Side-chain swaps in an antibody Fv against a DUF86 protein

Our target was a DUF86 domain-containing protein from Ignavibacteria: MSKRDWKILFEDILDSIYKIDNYTKGIDFETFKSNSMLIDAVVRNIEIIGEASSKIPDEIKNNFSEVPWVKLKGIRNRIVHDYFGVDVEIIWKIIEKDLVELKQQIEIALKN

We started from this Fv, with VH and VL each numbered sequentially: VH: QITLKESGPTLVKPTQTLTLTCTVSGFSLTDSDIHWIRQPPGKALEWLGVINHSGKTKYNAAFMSRLTITKDNSKNQVVLTMNNMDPVDTATYYCARTEIFYLFLDYWGQGTLVTVSS VL: DIQMTQSPSSLSASVGDRVTITCKASQDIEDDLAWYQQKPGKAPKLLIYDAKNRATGVPDRFSGSGYGTDFTFTISSLQPEDIATYFCQQYYNSETTFGQGTKLEIK

Structure prediction before any mutation:
């Protein structure tokens, strides 16, 4: 995979984080959990983040070890494969903490 | 440090109910899933079921009529109840965890051998 | 239900030998596969996750590879302390399943 190819994948991740930030701006958990359209939109963008991450080669991921790649795989699998159904509390935890961490590390990676 | 420890009876008579407790330390049951797995002597591991971070359960279809998994987050305890024990249920019983976002079993208890006999 | 077929069921090798164990899934599980070591009388220990990643503190002689249905676990140079049963686990779906295990002995 060329340098341009994986940078596009990093940009896709960041774009989806920006979308989630915009969708949830000024919203508390009680409002979030009662809005199924918002939940679906957030879930879709988390899936996009996970899919883009899965396409990044290991040699590239090793160069950006501060990015939580293993956690991203787990997040995507929980959303896609979790037979317990959509867990709104987990999605909210992802928004509040995990996406904030990811956004910072992807922004750092793209500056180089 | 992260630990899990199984406790309960080591001998159970046929038809009795087995109750095992998994006591955890070093992590929160609200951030993890706890699985029960057993291993009959000299045989393969058998997955019994899971209780997730929010308290929802899933059971192996072969055992689901006999299994109940519950937890008490404040006591750091997960309880397996298995009804109508039979000698074929003789096994070492393990609890093991997945961290909420890492789907592999990263920590296991030491296991407890449960013998089912008259 | 996803079936995991592990081979061989037992293996005898000399110290320093390269050891290879395989797991085959009945359907595509991507890389949702872990390898465990269980020494006699001890709890299982995670060695490899996501098919190829070593868990913390696991020596470099242990490795894994594969994607889809065919997975390989390798010990590059067998040590005496590696006597154990090794088994794979798939976590692609909610009903996780295990391979039957490979008992490894030193000759």

Every structure and outcome here came from a model's prediction, and none from an experiment.

1. The thing to know about VH D33E with VL S94G is that the pair left predicted binding about where it was. The longer acid at VH 33 kept the salt bridge to target R78, while glycine gave up most of the serine's contact with target Y83. The starting design remained the current lead.

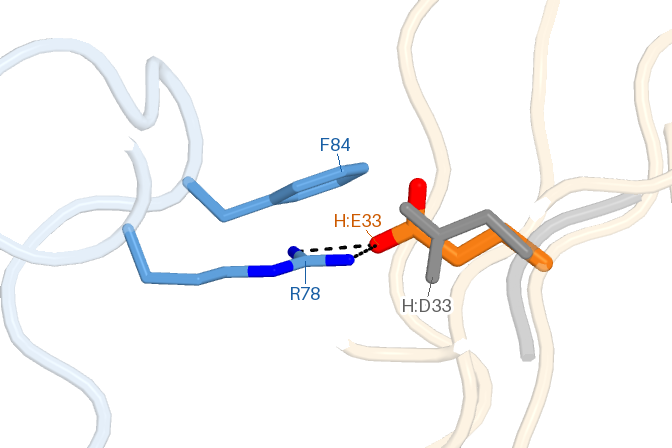
VH D33E beside target R78 and F84, with the old side chain gray, the new one orange and target residues blue. Throughout, dashed lines are the polar contacts of just the one model drawn; a bond that most other predictions lack is treated as absent in the text.

2. Next came VH D33E alone; binding held steady, per the model. Aspartate and glutamate in CDR-H1 both paired with target R78, suggesting that this arginine could accommodate either length of acid. The swap was set aside.

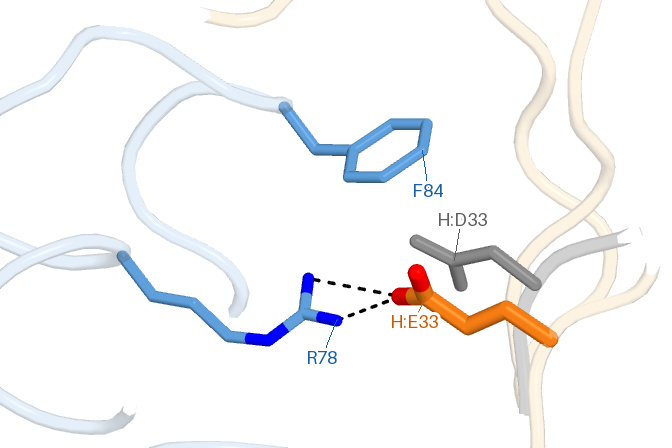
VH D33E with target R78 and F84.

3. Predicted affinity following VH L103P turned out higher. The leucine in CDR-H3 had rested against target N77. Proline made no steady contact itself, but nearby VH F101 gained one with target R78. Proline restricts the backbone, so it may have held the loop in a more useful shape. This variant became the current lead.

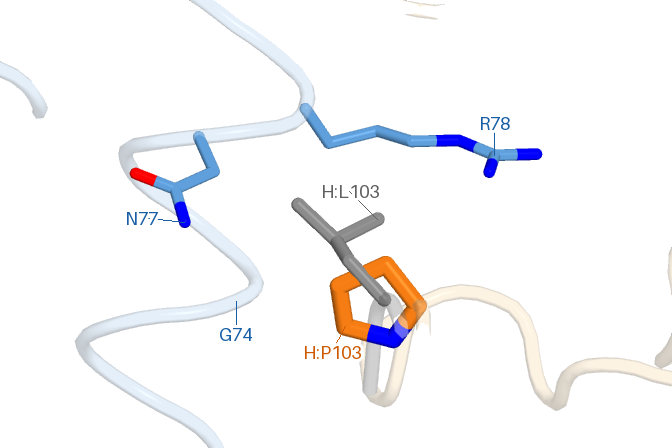
VH L103P with target G74, N77 and R78.

4. The point about VL S94G on its own is that it left the modelled interaction much the same. This CDR-L3 position lost its contact with target Y83, which had apparently contributed little. The serine stayed.

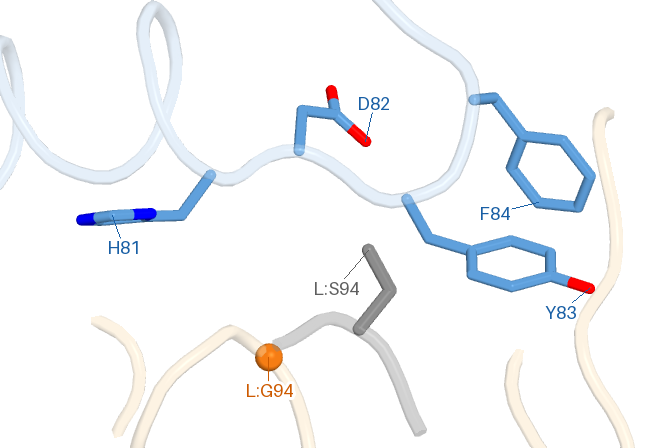
VL S94G with target H81, D82, Y83 and F84.

5. VH N52W and VH H53Y were tried together; computed binding held level. In CDR-H2, tryptophan lay against target F84 as asparagine had. Tyrosine preserved the histidine's hydrogen bond to target D87 and contact with target I90, and also reached target R78, while VH K58 came away from target F84. The larger rings brought no net benefit and were not kept.

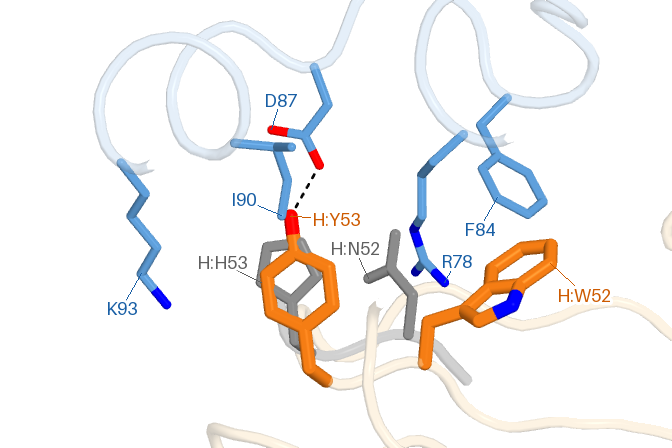
VH N52W and H53Y with target R78, F84, D87 and I90.

6. Expected affinity after VH F101Y with VH Y102I came out lower. The phenylalanine had nestled among target K71, G74, I75, R78, I90 and I94. Tyrosine added a hydrogen bond to target D98 but lost target R78 and I90. Next door, isoleucine only grazed target V70, where the old ring had covered both V70 and K71. One polar bond probably could not repay the lost packing, though the cost could not be pinned on either swap. Both were dropped.

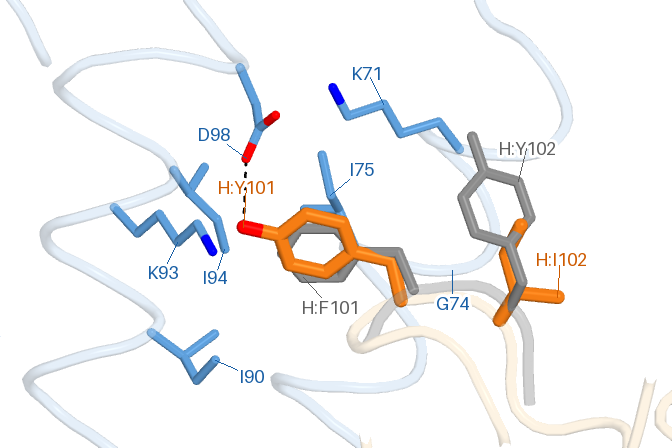
VH F101Y and Y102I with target K71, I75, I90, I94 and D98.

7. What to know about VH Y102F is that it made little difference to predicted binding. Phenylalanine covered target V70 and K71 just as tyrosine had, so the hydroxyl seemed dispensable. The current lead kept its tyrosine.

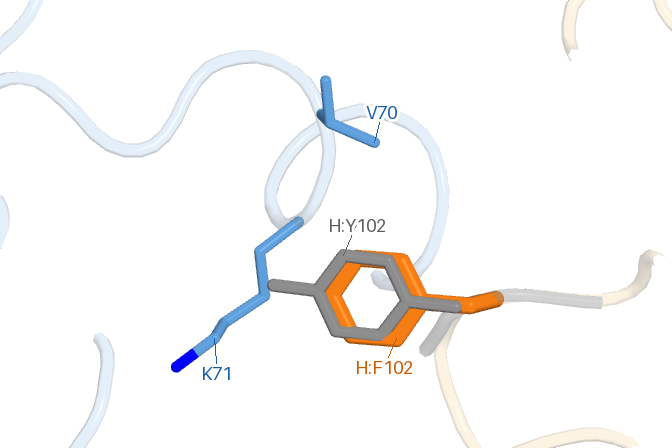
VH Y102F with target V70 and K71.

8. Then VH D33E was tried with VL D32I; binding rose, per the model. The glutamate maintained the bridge to target R78. In CDR-L1, isoleucine traded a salt bridge to target K73 and a hydrogen bond to target N77 for packing against that asparagine. VL E30 and VL Y92 gained hydrogen bonds to target H81, while VL D50 lost its bridge to target K73. Since VH D33E alone had been neutral earlier, the isoleucine was the likelier cause, perhaps by relieving a crowded cluster of VL acids. Both swaps entered the current lead.

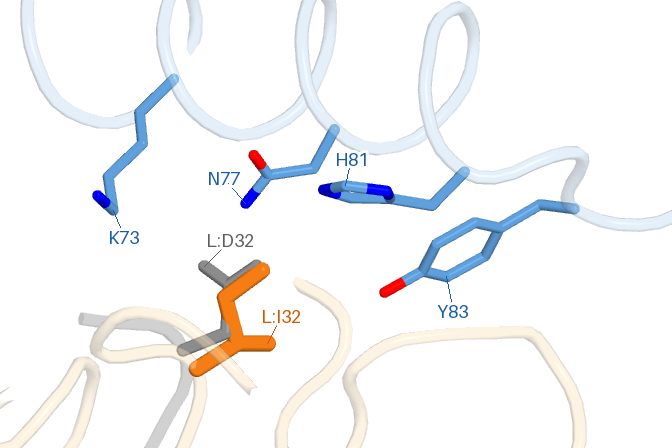
VL D32I with target K73, N77, H81 and Y83.

9. Computed affinity following VL S94G and VL E95R was essentially unchanged. The serine had by now settled against target F84, whereas glycine merely brushed target Y83. Neither residue at VL 95 engaged the target steadily, which may be why reversing the charge was tolerated. VH K58 gained a hydrogen bond to the backbone of target Y83, but the current lead stood.

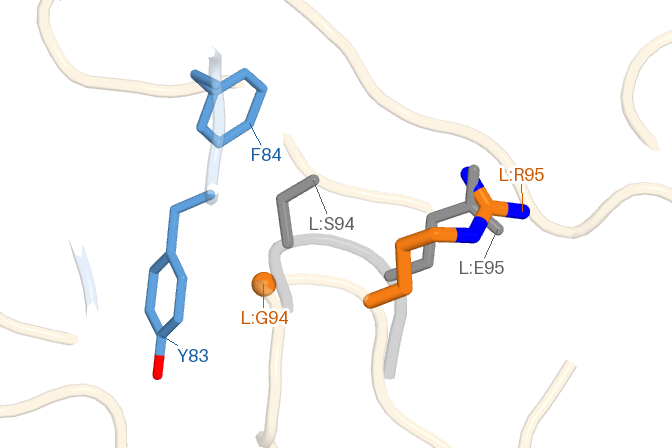
VL S94G and E95R with target Y83 and F84.

10. The thing about VH F101T with VH P103Y is that it greatly weakened the predicted interaction. Threonine retained only target I75 from the phenylalanine's broad patch, adding a backbone hydrogen bond there. Tyrosine bonded to target R78, replacing a proline that by then touched target Y83. Elsewhere, VH I100 lost its packing against target R78 and VL Y92 its bond to target H81, although VH T30 gained one to target K93. Losing the phenyl ring and freeing the loop could both have hurt. Neither swap was kept.

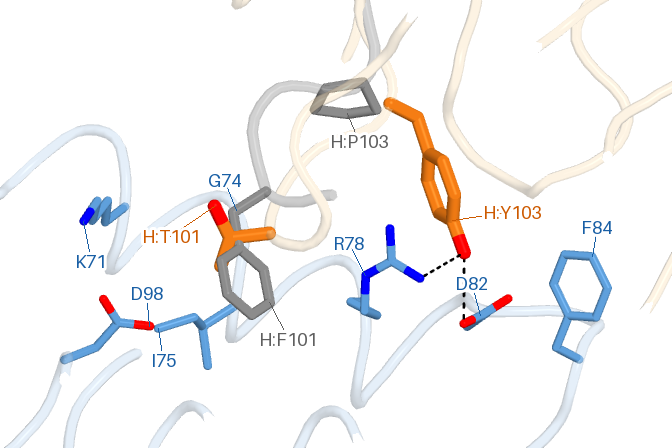
VH F101T and P103Y with target K71, G74, I75 and R78.

11. VH K56E was tried; modelled binding stayed about the same. Both side chains leaned on target F84, presumably through their methylene groups. The new acid sat near the like charge of target D87, and VH I100 lost contact with target I90, yet there was no clear cost. The lysine remained.

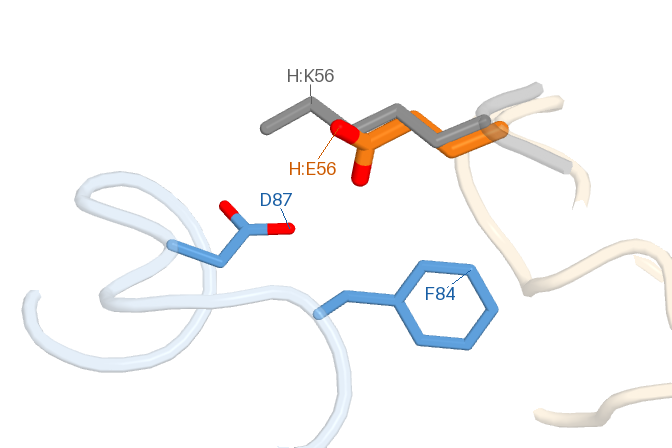
VH K56E with target F84 and D87.

12. Predicted affinity after VL E30K turned out far lower. The glutamate had formed a salt bridge with target R76 and a hydrogen bond with target H81. Lysine lost both and put a positive charge beside the arginine, probably turning attraction into repulsion. VH I100 also stopped packing against target R78, and a restored bridge from VL D50 to target K73 did not compensate. The swap was discarded.

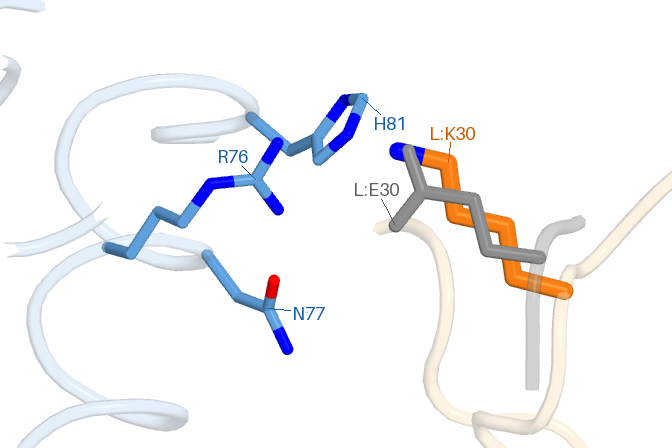
VL E30K with target R76, N77 and H81.

13. The thing to know about VH F104W is that it strengthened the computed interaction. Phenylalanine at this CDR-H3 position had made no lasting target contact, but the larger indole reached target V70, plausibly burying more nonpolar surface. VL D50 also regained its salt bridge to target K73. This variant became the current lead.

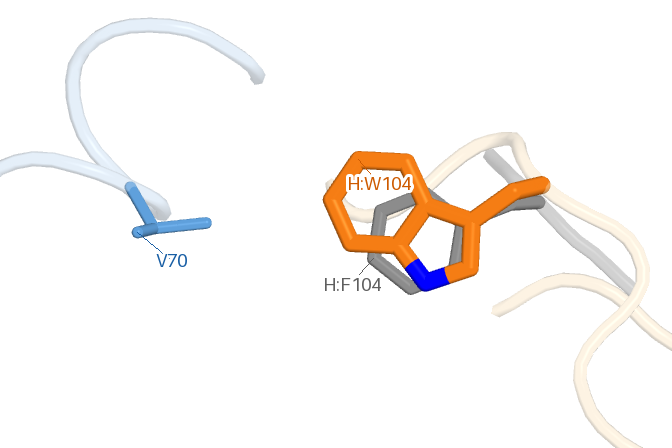
VH F104W with target V70.

14. VL E30S and VL I32Y were tried as a pair; binding dropped, per the model. Tyrosine spread across target K73, N77 and H81, where isoleucine had met only N77, and VH I100 picked up target K93. Serine, however, gave up the bridge to target R76. That loss may have outweighed the extra packing, though the tyrosine was not tested alone. The current lead stood.

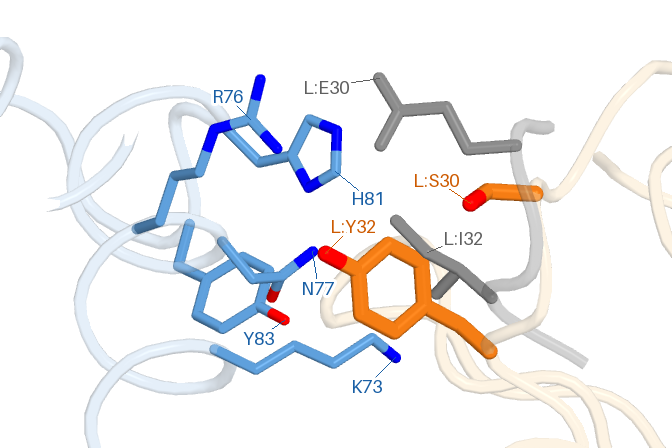
VL E30S and I32Y with target K73, R76, N77 and H81.

15. Expected affinity following VH N52S proved much the same. Serine touched target F84, as asparagine and tryptophan both had, so this position seemed fairly indifferent to size. The asparagine was retained.

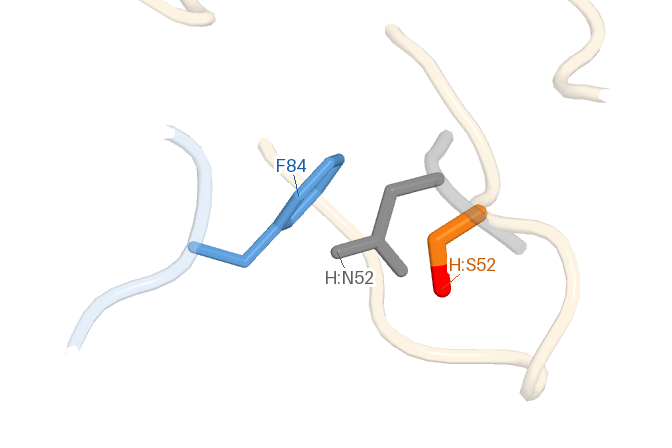
VH N52S with target F84.

16. The point about VL E30Q is that it weakened predicted binding. Glutamine has nearly the shape of glutamate without the charge, and it only skimmed target R76 and H81. VL Y91 also lost a backbone hydrogen bond to target Y83. Together with the lysine and serine variants, this suggested that the negative charge itself mattered. The glutamate stayed.

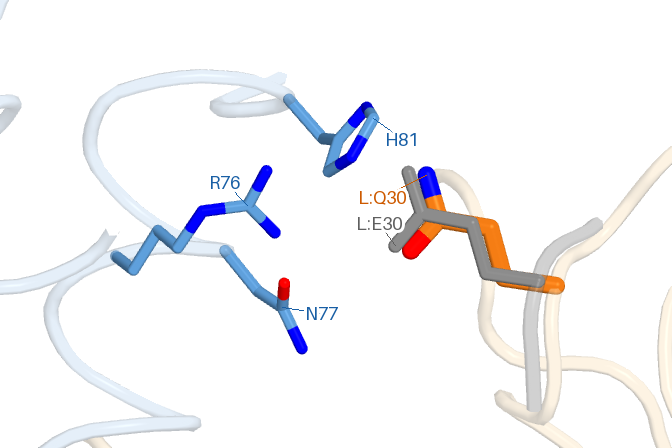
VL E30Q with target R76, N77 and H81.

17. VH K56E was tried again, now alongside VH W104; binding held steady, per the model. Contact with target F84 survived, and the nearness of target D87 again carried no evident penalty. The swap was not adopted.

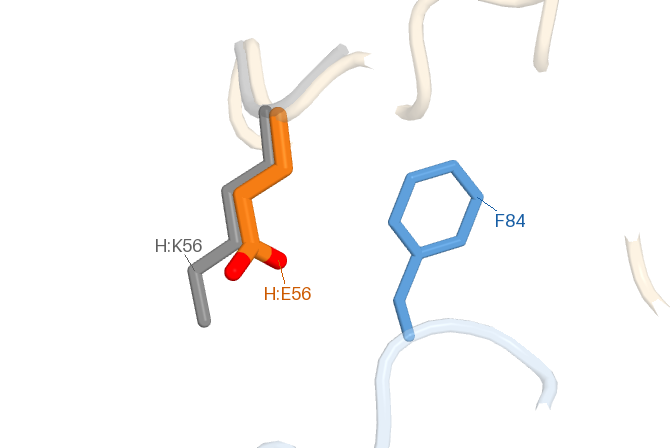
VH K56E with target F84.

The best design overall was variant 13, carrying VH D33E, VH L103P, VH F104W and VL D32I, and it was predicted to bind far better than the start: VH: QITLKESGPTLVKPTQTLTLTCTVSGFSLTDSEIHWIRQPPGKALEWLGVINHSGKTKYNAAFMSRLTITKDNSKNQVVLTMNNMDPVDTATYYCARTEIFYPWLDYWGQGTLVTVSS VL: DIQMTQSPSSLSASVGDRVTITCKASQDIEDILAWYQQKPGKAPKLLIYDAKNRATGVPDRFSGSGYGTDFTFTISSLQPEDIATYFCQQYYNSETTFGQGTKLEIK

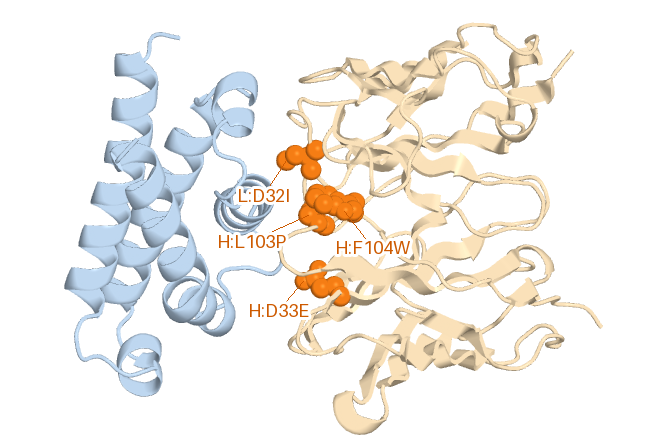
The whole final complex, with the target pale blue, the binder pale orange and side chains that differ from the start as orange spheres.

So what did this target want? The predictions favored phenylalanine at VH 101, on the largely nonpolar patch around target I75, I90 and I94, and glutamate at VL 30, facing target R76. In the rest of CDR-H3 they favored tyrosine or phenylalanine at VH 102, proline at VH 103, and tryptophan at VH 104 to reach target V70. Isoleucine appeared to suit VL 32 against target N77, and either acid at VH 33 served target R78. Further salt bridges, never probed by swapping, joined VH D31 to target K93, VL D31 and D50 to target K73, and VL K52 to target D58.

The positions near target Y83 and F84, namely VH 52, VH 56 and VL 94, tolerated change without rewarding it. The predictions argued against neutralizing or reversing the charge at VL 30 and, on the evidence of paired swaps only, against trading the aromatic packing of CDR-H3 for smaller or more polar side chains, even when new hydrogen bonds came with them.